Nanobody mutations against Tetratricopeptide repeat protein 28

The target is Tetratricopeptide repeat protein 28 from Pleocyemata, possibly a single domain of it: MSSLRAISVAAVTPSRTGAADAVSYMQQDLAVAKSLGDIAGECRAHGNLGSAYFSKGNYKEALTSHRYQLVLAMKCKDTQAAASALTSLGKWTQ

The starting binder is a nanobody, numbered sequentially along its chain: QVQLVESGGGLVQVGGSLRLSCVVSGSIDSVDPMGWYRQAPGKRREMVADIILNDVSEYAGSVKGRFTISRDNAKKTSYLQMNNVKPEDTGVYYCRLVESSAYWGQGTQVTVSS

Folding the sequences together gives this model.
């Protein structure tokens, strides 16, 4: 029987029900983006990781992720992603 | 055009140490992400460590606490200090630079022997 049927909420598999599970998935997503040379995808993955780390209380890791998000957003000239990163970094420093 | 040249690879005993260097030809910005990746036989290339600026870094879980990435922007060089190496660290190590696109070096072999 597949526990993936409950995915619409938090998947019954550990990888889909907690912040640690979300981090593992997003790290995999980041690795794929890096292997493809997809800088925009790296940027998004770092933003997602930063938010996930922040939710877990891993503020040091969140700061690191959002700094990567900012740098990559600037490389992509994605002003929306850059603004998002700056907002997140400002929340951390409050 | 940007070119990356790795050096410092070789044979190292389990538990030993090795330092890899990556020299960039061309201009780099101190905020340009640099990183080290590795590819073991029969596996896909994986991230080992990344760094932006001189002090913001990330590590793969398997190397955290054992490897240290650093960079010297004046010398256009990134370093990977590998300590307490294990057999699973064997592979070809590639330097990566993100400028307007991702650039890769040709790789340097690291072989961990017992």
């Amino acid at each position: 029987m597949s526990s993936l049927r409950a995915i619409s909420v938090a998947a019954v598999t550990p990888s889909r029900t907690g912040a640690a599970d979300a981090v593992s998935y997003m790290q995999q997503d980041l690795a794929v983006a890096k292997s493809l040379g997809d800088i925009a995808g790296e940027c998004r993955a770092h933003g997602n990781l930063g938010s996930a780390y922040f939710s877990k209380g891993n503020y040091k890791e969140a700061l690191t992720s959002h700094r990567y998000q900012l740098v990559l957003a600037m490389k992509c000239k994605d002003t929306q992603a850059a603004a998002s990163a700056l907002t997140s970094l400002g929340k951390w420093t409050q | 055009q940007v070119q990356l040249v790795e050096s410092g690879g070789g044979l190292v005993q389990v538990g030993g140490s090795l330092r890899l260097s990556c020299v960039v030809s061309g201009s780099i910005d101190s905020v340009d992400p640099m990183g080290w990746y590795r590819q073991a036989p029969g596996k896909r290339r994986e991230m080992v460590a990344d760094i932006i600026l001189n002090d913001v870094s990330e590590y793969a879980g398997s190397v955290k606490g054992r490897f240290t990435i650093s960079r010297d922007n004046a010398k256009k060089t990134s370093y990977l200090q590998m300590n307490n190496v294990k057999p699973e660290d064997t592979g070809v190590y590639y330097c990566r630079l993100v400028e307007s696109s991702a650039y890769w070096g040709q790789g340097t072999q690291v072989t961990v022997s017992s």

All structures and binding effects described here are predicted by computation, and none has been measured.

Trial 1 puts serine in place of Ala102 in the binder's CDR3, and the modelled interaction gets much stronger. Alanine only grazes the target's Ile39, whereas serine rests against Gly37 in the same target loop region and hydrogen-bonds to its backbone. A small hydroxyl group plausibly suits this spot, since glycine leaves the backbone accessible. Elsewhere, the binder's Asp50 gains a hydrogen bond to target Tyr68, and its Glu58 trades contact with target Thr64 for a salt bridge to Lys34. This design becomes the template for further mutations.

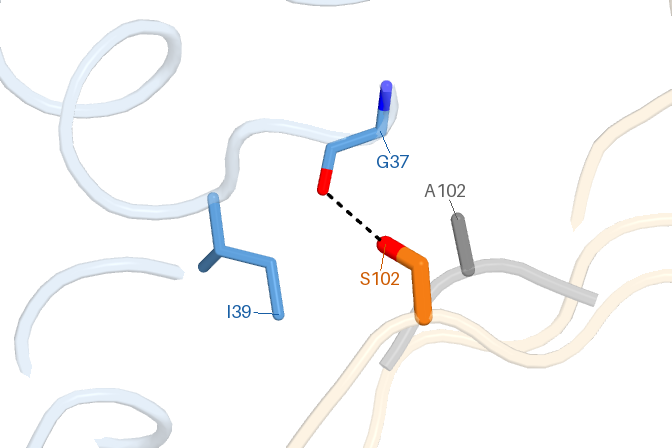
Serine in place of Ala102 beside Gly37 and Ile39, with the old side chain gray, the new one orange and the target's residues blue. Throughout, dashed lines are the polar contacts of just the one model drawn; the text goes by what most predictions agree on, which may be fewer bonds.

Trial 2 tries arginine in place of Ser101, also in CDR3, and comes out behind in the prediction. Both side chains only brush the target's Ile39, so the contacts do not explain the loss. The template keeps Ser101.

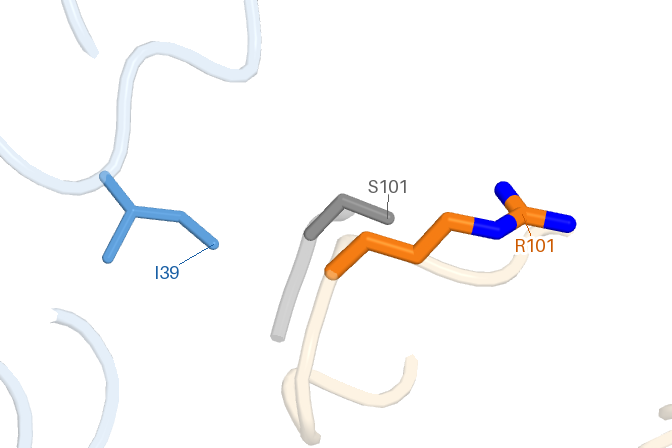
Arginine in place of Ser101, near target Ile39.

In trial 3, with threonine in place of Val98 in CDR3, the predicted effect is negative. Valine lies against the target's Ile39 and Lys75, while threonine, similar in shape but with a hydroxyl for one methyl group, keeps only Ile39. The binder's Arg96 also ceases to sit near the like charge of target Lys34. A smaller nonpolar contact, with nothing to compensate, may account for the loss. Val98 stays.

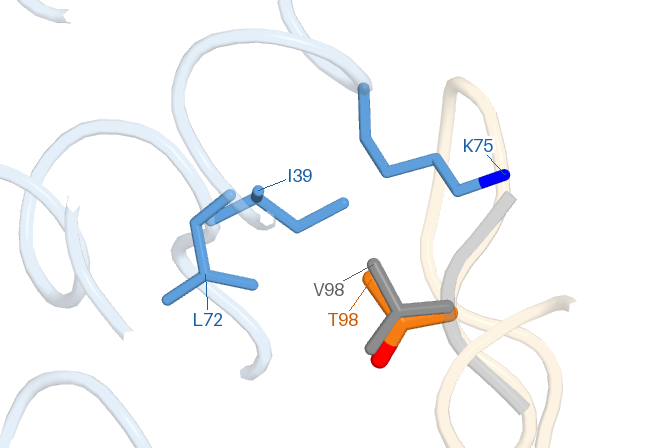
Threonine in place of Val98, with target Ile39, Leu72 and Lys75.

Trial 4 places glutamine at the same position, in place of Val98, and the prediction is about level with the template. Glutamine also gives up the target's Lys75, but it reaches Gly37 as well as Ile39, and the pose shifts. The binder's Val31 settles on target Val71, its Pro33 moves from Val71 to Leu72, and its Ile52 also meets Leu72. Meanwhile, framework residues Tyr37 and Met47 leave the target's Lys34. Gains and losses appear to cancel, so a polar residue here is not always costly. The template is unchanged.

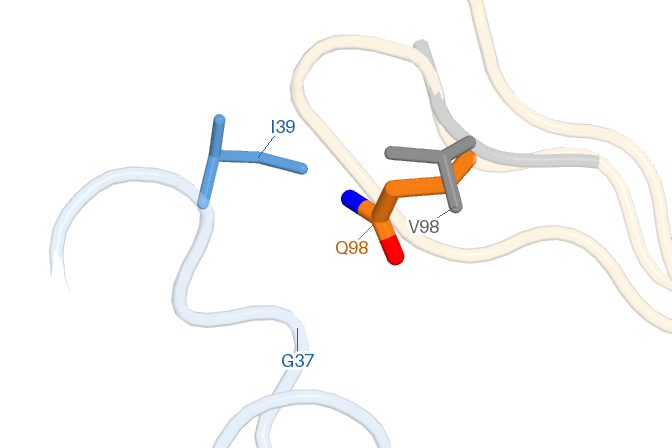
Glutamine in place of Val98 near target Gly37 and Ile39, with the old binder laid onto the new pose.

Trial 5, with isoleucine in place of Arg96 in CDR3, falls far behind in the prediction. Arginine forms a salt bridge with the target's Glu42, despite lying close to the positive Lys34. With isoleucine, which is shorter and uncharged, the binder can no longer be placed reliably on the target. The salt bridge probably matters much more than any repulsion from the lysine, and Arg96 is retained.

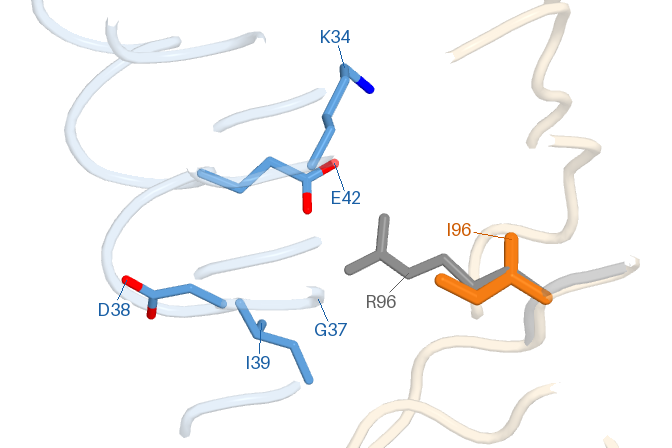
Isoleucine in place of Arg96, laid onto the earlier design's pose, with target residues including Lys34, Ile39 and Glu42.

Trial 6 combines lysine in place of Ile52, tryptophan in place of Val56, tyrosine in place of Glu58 and aspartate in place of Glu99. The predicted effect is strongly negative, and no dependable pose emerges. In the template, the first three, all in CDR2, gather around the target's Tyr68. Ile52 also touches target Arg67 and Val71, and Glu58 pairs with target Lys34, while Glu99 in CDR3 is peripheral. Burying a charge, adding bulk or losing the salt bridge could each be responsible, and they cannot be separated. None of these mutations is kept.

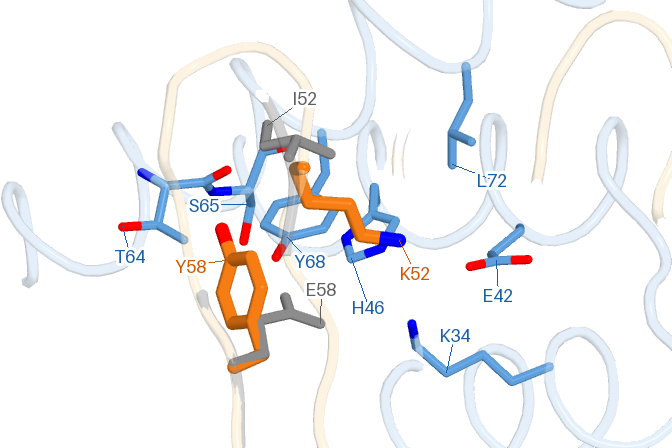
Tyrosine in place of Glu58 and lysine in place of Ile52, laid onto the earlier design's pose, with target residues including Lys34, Tyr68 and Leu72.

Trial 7 introduces tyrosine in place of Leu53, tyrosine in place of Ser57, glutamate in place of Arg96 and arginine in place of Ser100. The modelled interaction gets much weaker, leaving the binder's position uncertain. Leu53 and Ser57 in CDR2 and Ser100 in CDR3 have only glancing contacts in the template. The charge reversal at binder position 96 is the natural suspect, as it would set one acid against the target's Glu42, and losing arginine alone is already damaging in trial 5. The other mutations may contribute, and the set is dropped.

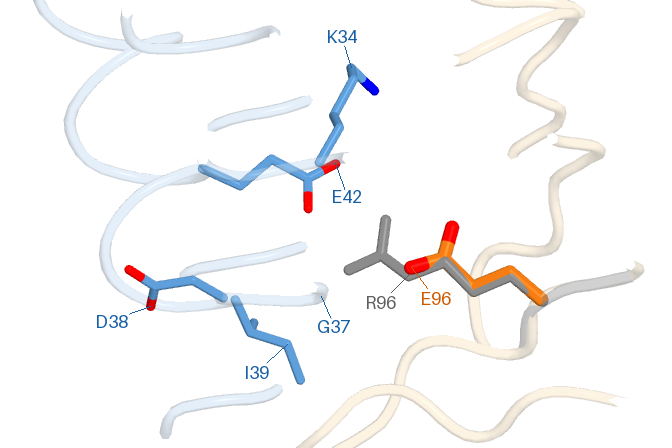
Glutamate in place of Arg96, laid onto the earlier design's pose, with target residues including Lys34, Asp38 and Glu42.

With glutamate in place of Ser102, trial 8 comes out far behind in the prediction. Serine fits against the target's Gly37 and bonds to its backbone, but the glutamate variant yields no trustworthy pose. A longer, charged side chain may not fit so close to the loop, and it cannot donate a hydrogen bond as serine can. Ser102 remains.

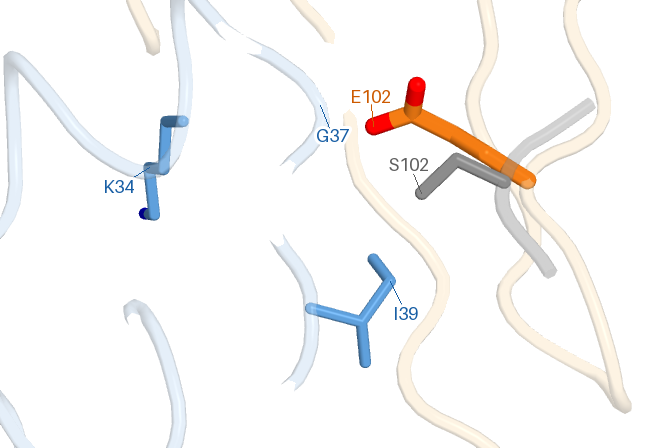
Glutamate in place of Ser102, with target Lys34, Gly37 and Ile39.

Trial 9 has alanine in place of Asp29 and tyrosine in place of Asp32 in CDR1, with methionine in place of Leu53 and proline in place of Glu58 in CDR2. The predicted effect is large and negative, with no credible placement of the binder. Asp29 and Leu53 are marginal contacts in the template, but Asp32 forms a salt bridge with the target's Lys75, and Glu58 forms one with Lys34. Proline could also disturb the backbone where Glu58 meets target Tyr68. Removing the acids is a likely cause, though no single mutation can be blamed. The template stands.

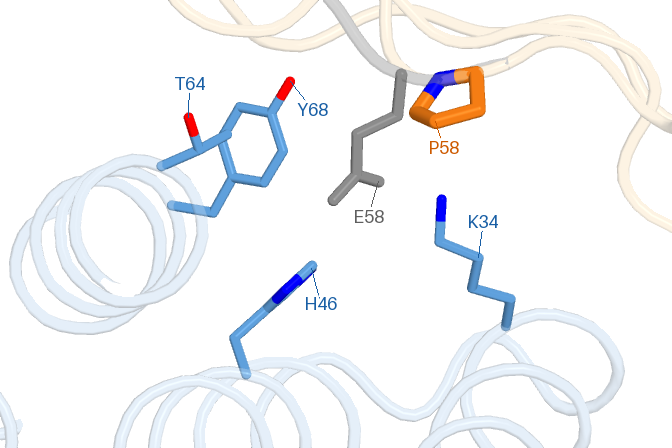
Proline in place of Glu58, with target Lys34, His46, Thr64 and Tyr68.

In trial 10, glutamine goes in place of Leu53, and the modelled interaction gets weaker. Leucine just reaches the target's Arg67, and glutamine makes no lasting contact. The larger changes lie elsewhere in CDR2: Asp50 and Val56 lose hydrogen bonds to target Tyr68, and Glu58 loses its salt bridge to target Lys34. Leucine may therefore help by holding the binder's loop in shape, and it is kept.

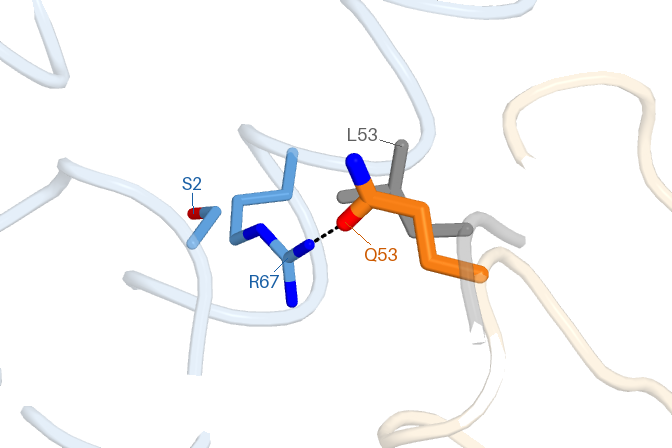
Glutamine in place of Leu53, with target Ser2 and Arg67.

Trial 11 tests alanine in place of Val31 in CDR1, and the predicted effect is roughly neutral. Valine skims the target's Val71 and Lys75, and alanine skims only Lys75. The binder's Asp50 loses its backbone hydrogen bond to target Tyr68, and its Arg96 is no longer close to target Lys34. Valine seems to contribute little here, but with no gain from alanine the template stays as it is.

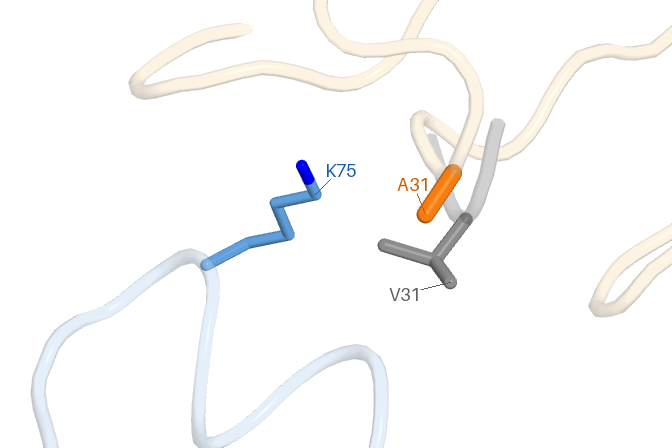
Alanine in place of Val31, near target Lys75.

For trial 12, leucine in place of Ser102, the modelled interaction is much weaker. Leucine still lies against the target's Gly37, but its side chain cannot hydrogen-bond to the backbone. Alanine, glutamate and leucine all trail serine at this CDR3 position, which suggests that being both small and polar is what counts. Serine is retained.

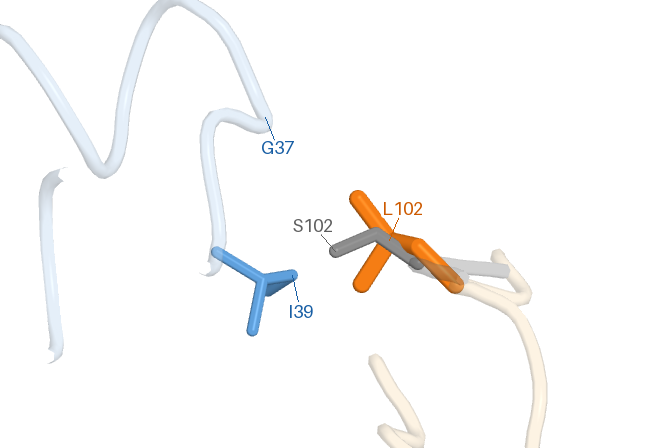
Leucine in place of Ser102, with target Gly37 and Ile39.

Trial 13 brings together threonine in place of Val31, isoleucine in place of Pro33, leucine in place of Val56 and serine in place of Glu99. It comes out ahead in the prediction. In CDR1, Thr31 turns a faint contact into a hydrogen bond with the target's Lys75. Where Pro33 meets target Val71 and Lys75, Ile33 covers Tyr68, Val71 and Leu72, a largely hydrophobic helical patch suited to a branched side chain. Leu56 keeps valine's contacts with target Arg67 and Tyr68, and Ser99 remains peripheral.

There are losses too: the binder's Asp50 gives up its backbone bond to target Tyr68, and its Ile52 leaves target Arg67. Its Ser102 gains contact with target Ile39 but loses the bond to Gly37, so that bond is apparently dispensable in this setting. The CDR1 changes offer a plausible explanation for the gain, but the credit belongs to the set. All four mutations enter the template.

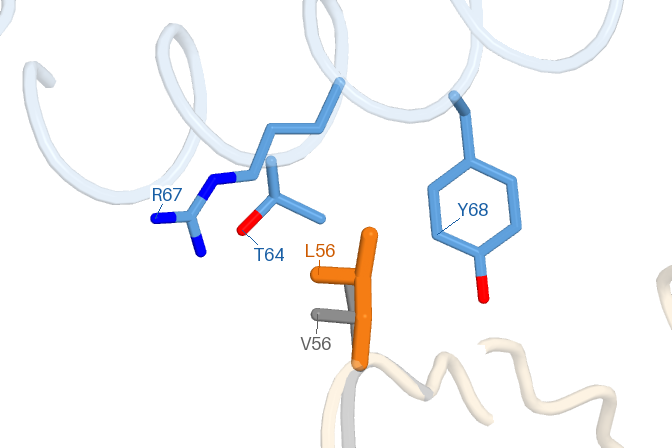
Leucine in place of Val56, with target Thr64, Arg67 and Tyr68.

Trial 14 takes tyrosine in place of Asp32 on its own, and the predicted effect is strongly negative. Aspartate forms a salt bridge with the target's Lys75, which the neutral ring hardly reaches. The binder's Asp29 pairs with that lysine instead, without rescuing the design. Farther away, binder Arg45 loses a backbone hydrogen bond to target Ser35, and binder Ser102 leaves target Gly37. The exact placement of the negative charge seems to matter, and Asp32 stays.

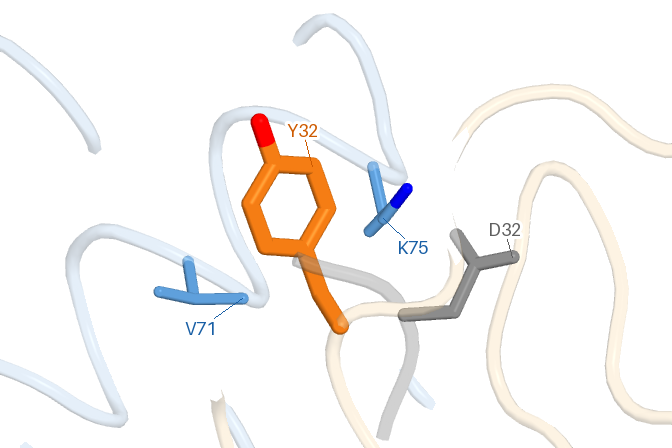
Tyrosine in place of Asp32, with target Val71 and Lys75.

With valine in place of Ile52 in CDR2, trial 15 makes the modelled interaction stronger. Valine is one carbon smaller, yet it still sits against the target's Tyr68 and Val71, and the binder's Thr31 gains a backbone hydrogen bond to target Lys75. Trimming the side chain while preserving both contacts may let the neighbouring CDR1 seat better. Val52 is carried into the template.

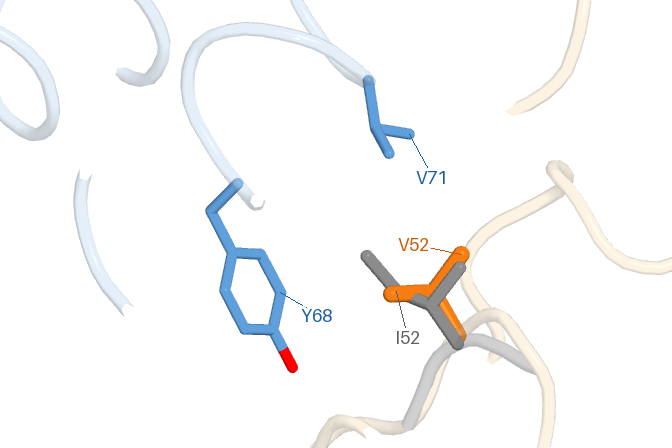
Valine in place of Ile52, against target Tyr68 and Val71.

Trial 16 uses glycine in place of Leu56 and ends up far behind in the prediction. Leucine spreads across the target's Thr64, Arg67 and Tyr68, whereas glycine preserves only the backbone hydrogen bond to Tyr68. The binder's Asp50 regains a backbone bond to that tyrosine, and its Thr31 loses the one to target Lys75. Backbone bonds apparently cannot replace the side chain's cover of this helix, and glycine may also loosen CDR2. Leu56 is kept.

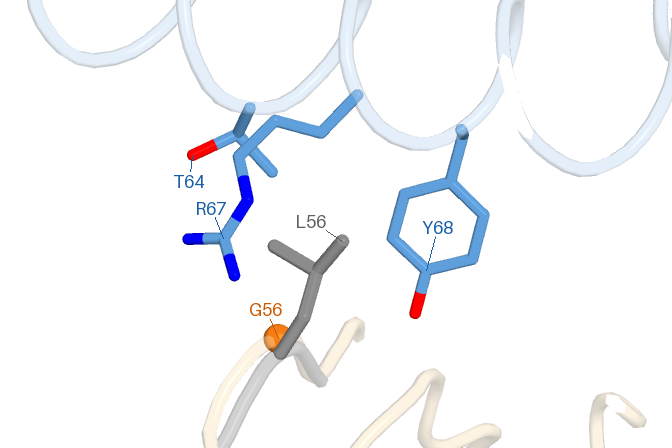
Glycine in place of Leu56, with target Thr64, Arg67 and Tyr68.

Trial 17 combines alanine in place of Val52, lysine in place of Leu56, tyrosine in place of Ser99 and glycine in place of Ser101. The modelled interaction gets much weaker. Ala52 keeps the target's Tyr68 but no longer reaches Val71. Lys56 only brushes target Thr64 and Tyr68 and loses the backbone bond, perhaps because its charge is unwelcome near target Arg67. The CDR3 replacements stay at the fringe. Binder Thr31 and Asp50 lose hydrogen bonds to target Lys75 and Tyr68 respectively, and binder Arg44 leaves target Ser35. Poorer CDR2 packing is the likely cause, though it is not isolated, and the set is discarded.

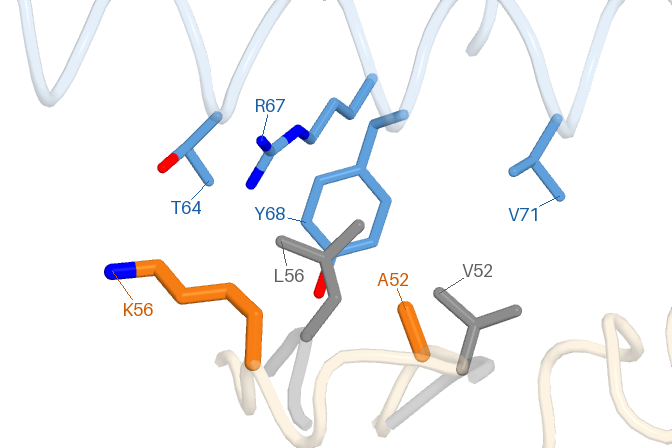
Lysine in place of Leu56 and alanine in place of Val52, with target Thr64, Arg67, Tyr68 and Val71.

The best design overall is the template from trial 15, which carries Thr31, Ile33, Val52, Leu56, Ser99 and Ser102. It comes out far ahead of the starting nanobody in the prediction, and its interface is modelled with confidence.

Its sequence is: QVQLVESGGGLVQVGGSLRLSCVVSGSIDSTDIMGWYRQAPGKRREMVADIVLNDLSEYAGSVKGRFTISRDNAKKTSYLQMNNVKPEDTGVYYCRLVSSSSYWGQGTQVTVSS

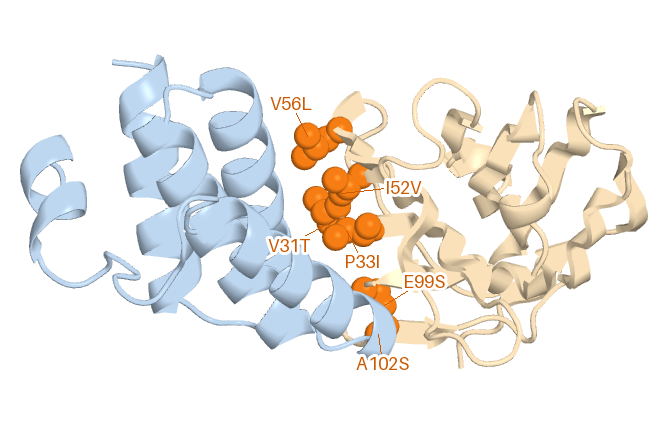
The final complex, with the target pale blue, the binder pale orange and the side chains that differ from the start as orange spheres.

The predictions favor a binder that covers the target's helical patch around Tyr68, Val71 and Leu72 with medium-sized aliphatic side chains. Isoleucine at binder position 33, valine at 52 and leucine at 56 do this, with Leu53 possibly supporting the loop. Around that patch they favor matched charges: binder Arg96 for target Glu42, binder Asp32 for target Lys75, and binder Asp50 and Glu58 for target Lys34. Binder Thr31 adds hydrogen bonding to Lys75, and framework Tyr37, Arg44 and Met47 rest against the target's Lys34 and Ser35. Beside target Gly37 and Ile39, the preference is for a small polar serine at binder position 102, with valine or glutamine at 98.

The predictions disfavor removing Arg96 or Asp32 from the binder, stripping its position 56 to glycine, and putting leucine or glutamate at 102. Glutamine at 53, threonine at 98 and arginine at 101 carry smaller predicted costs. Lysine at binder position 52 or 56 and replacements for Glu58 also look unpromising, although they appear only alongside other mutations.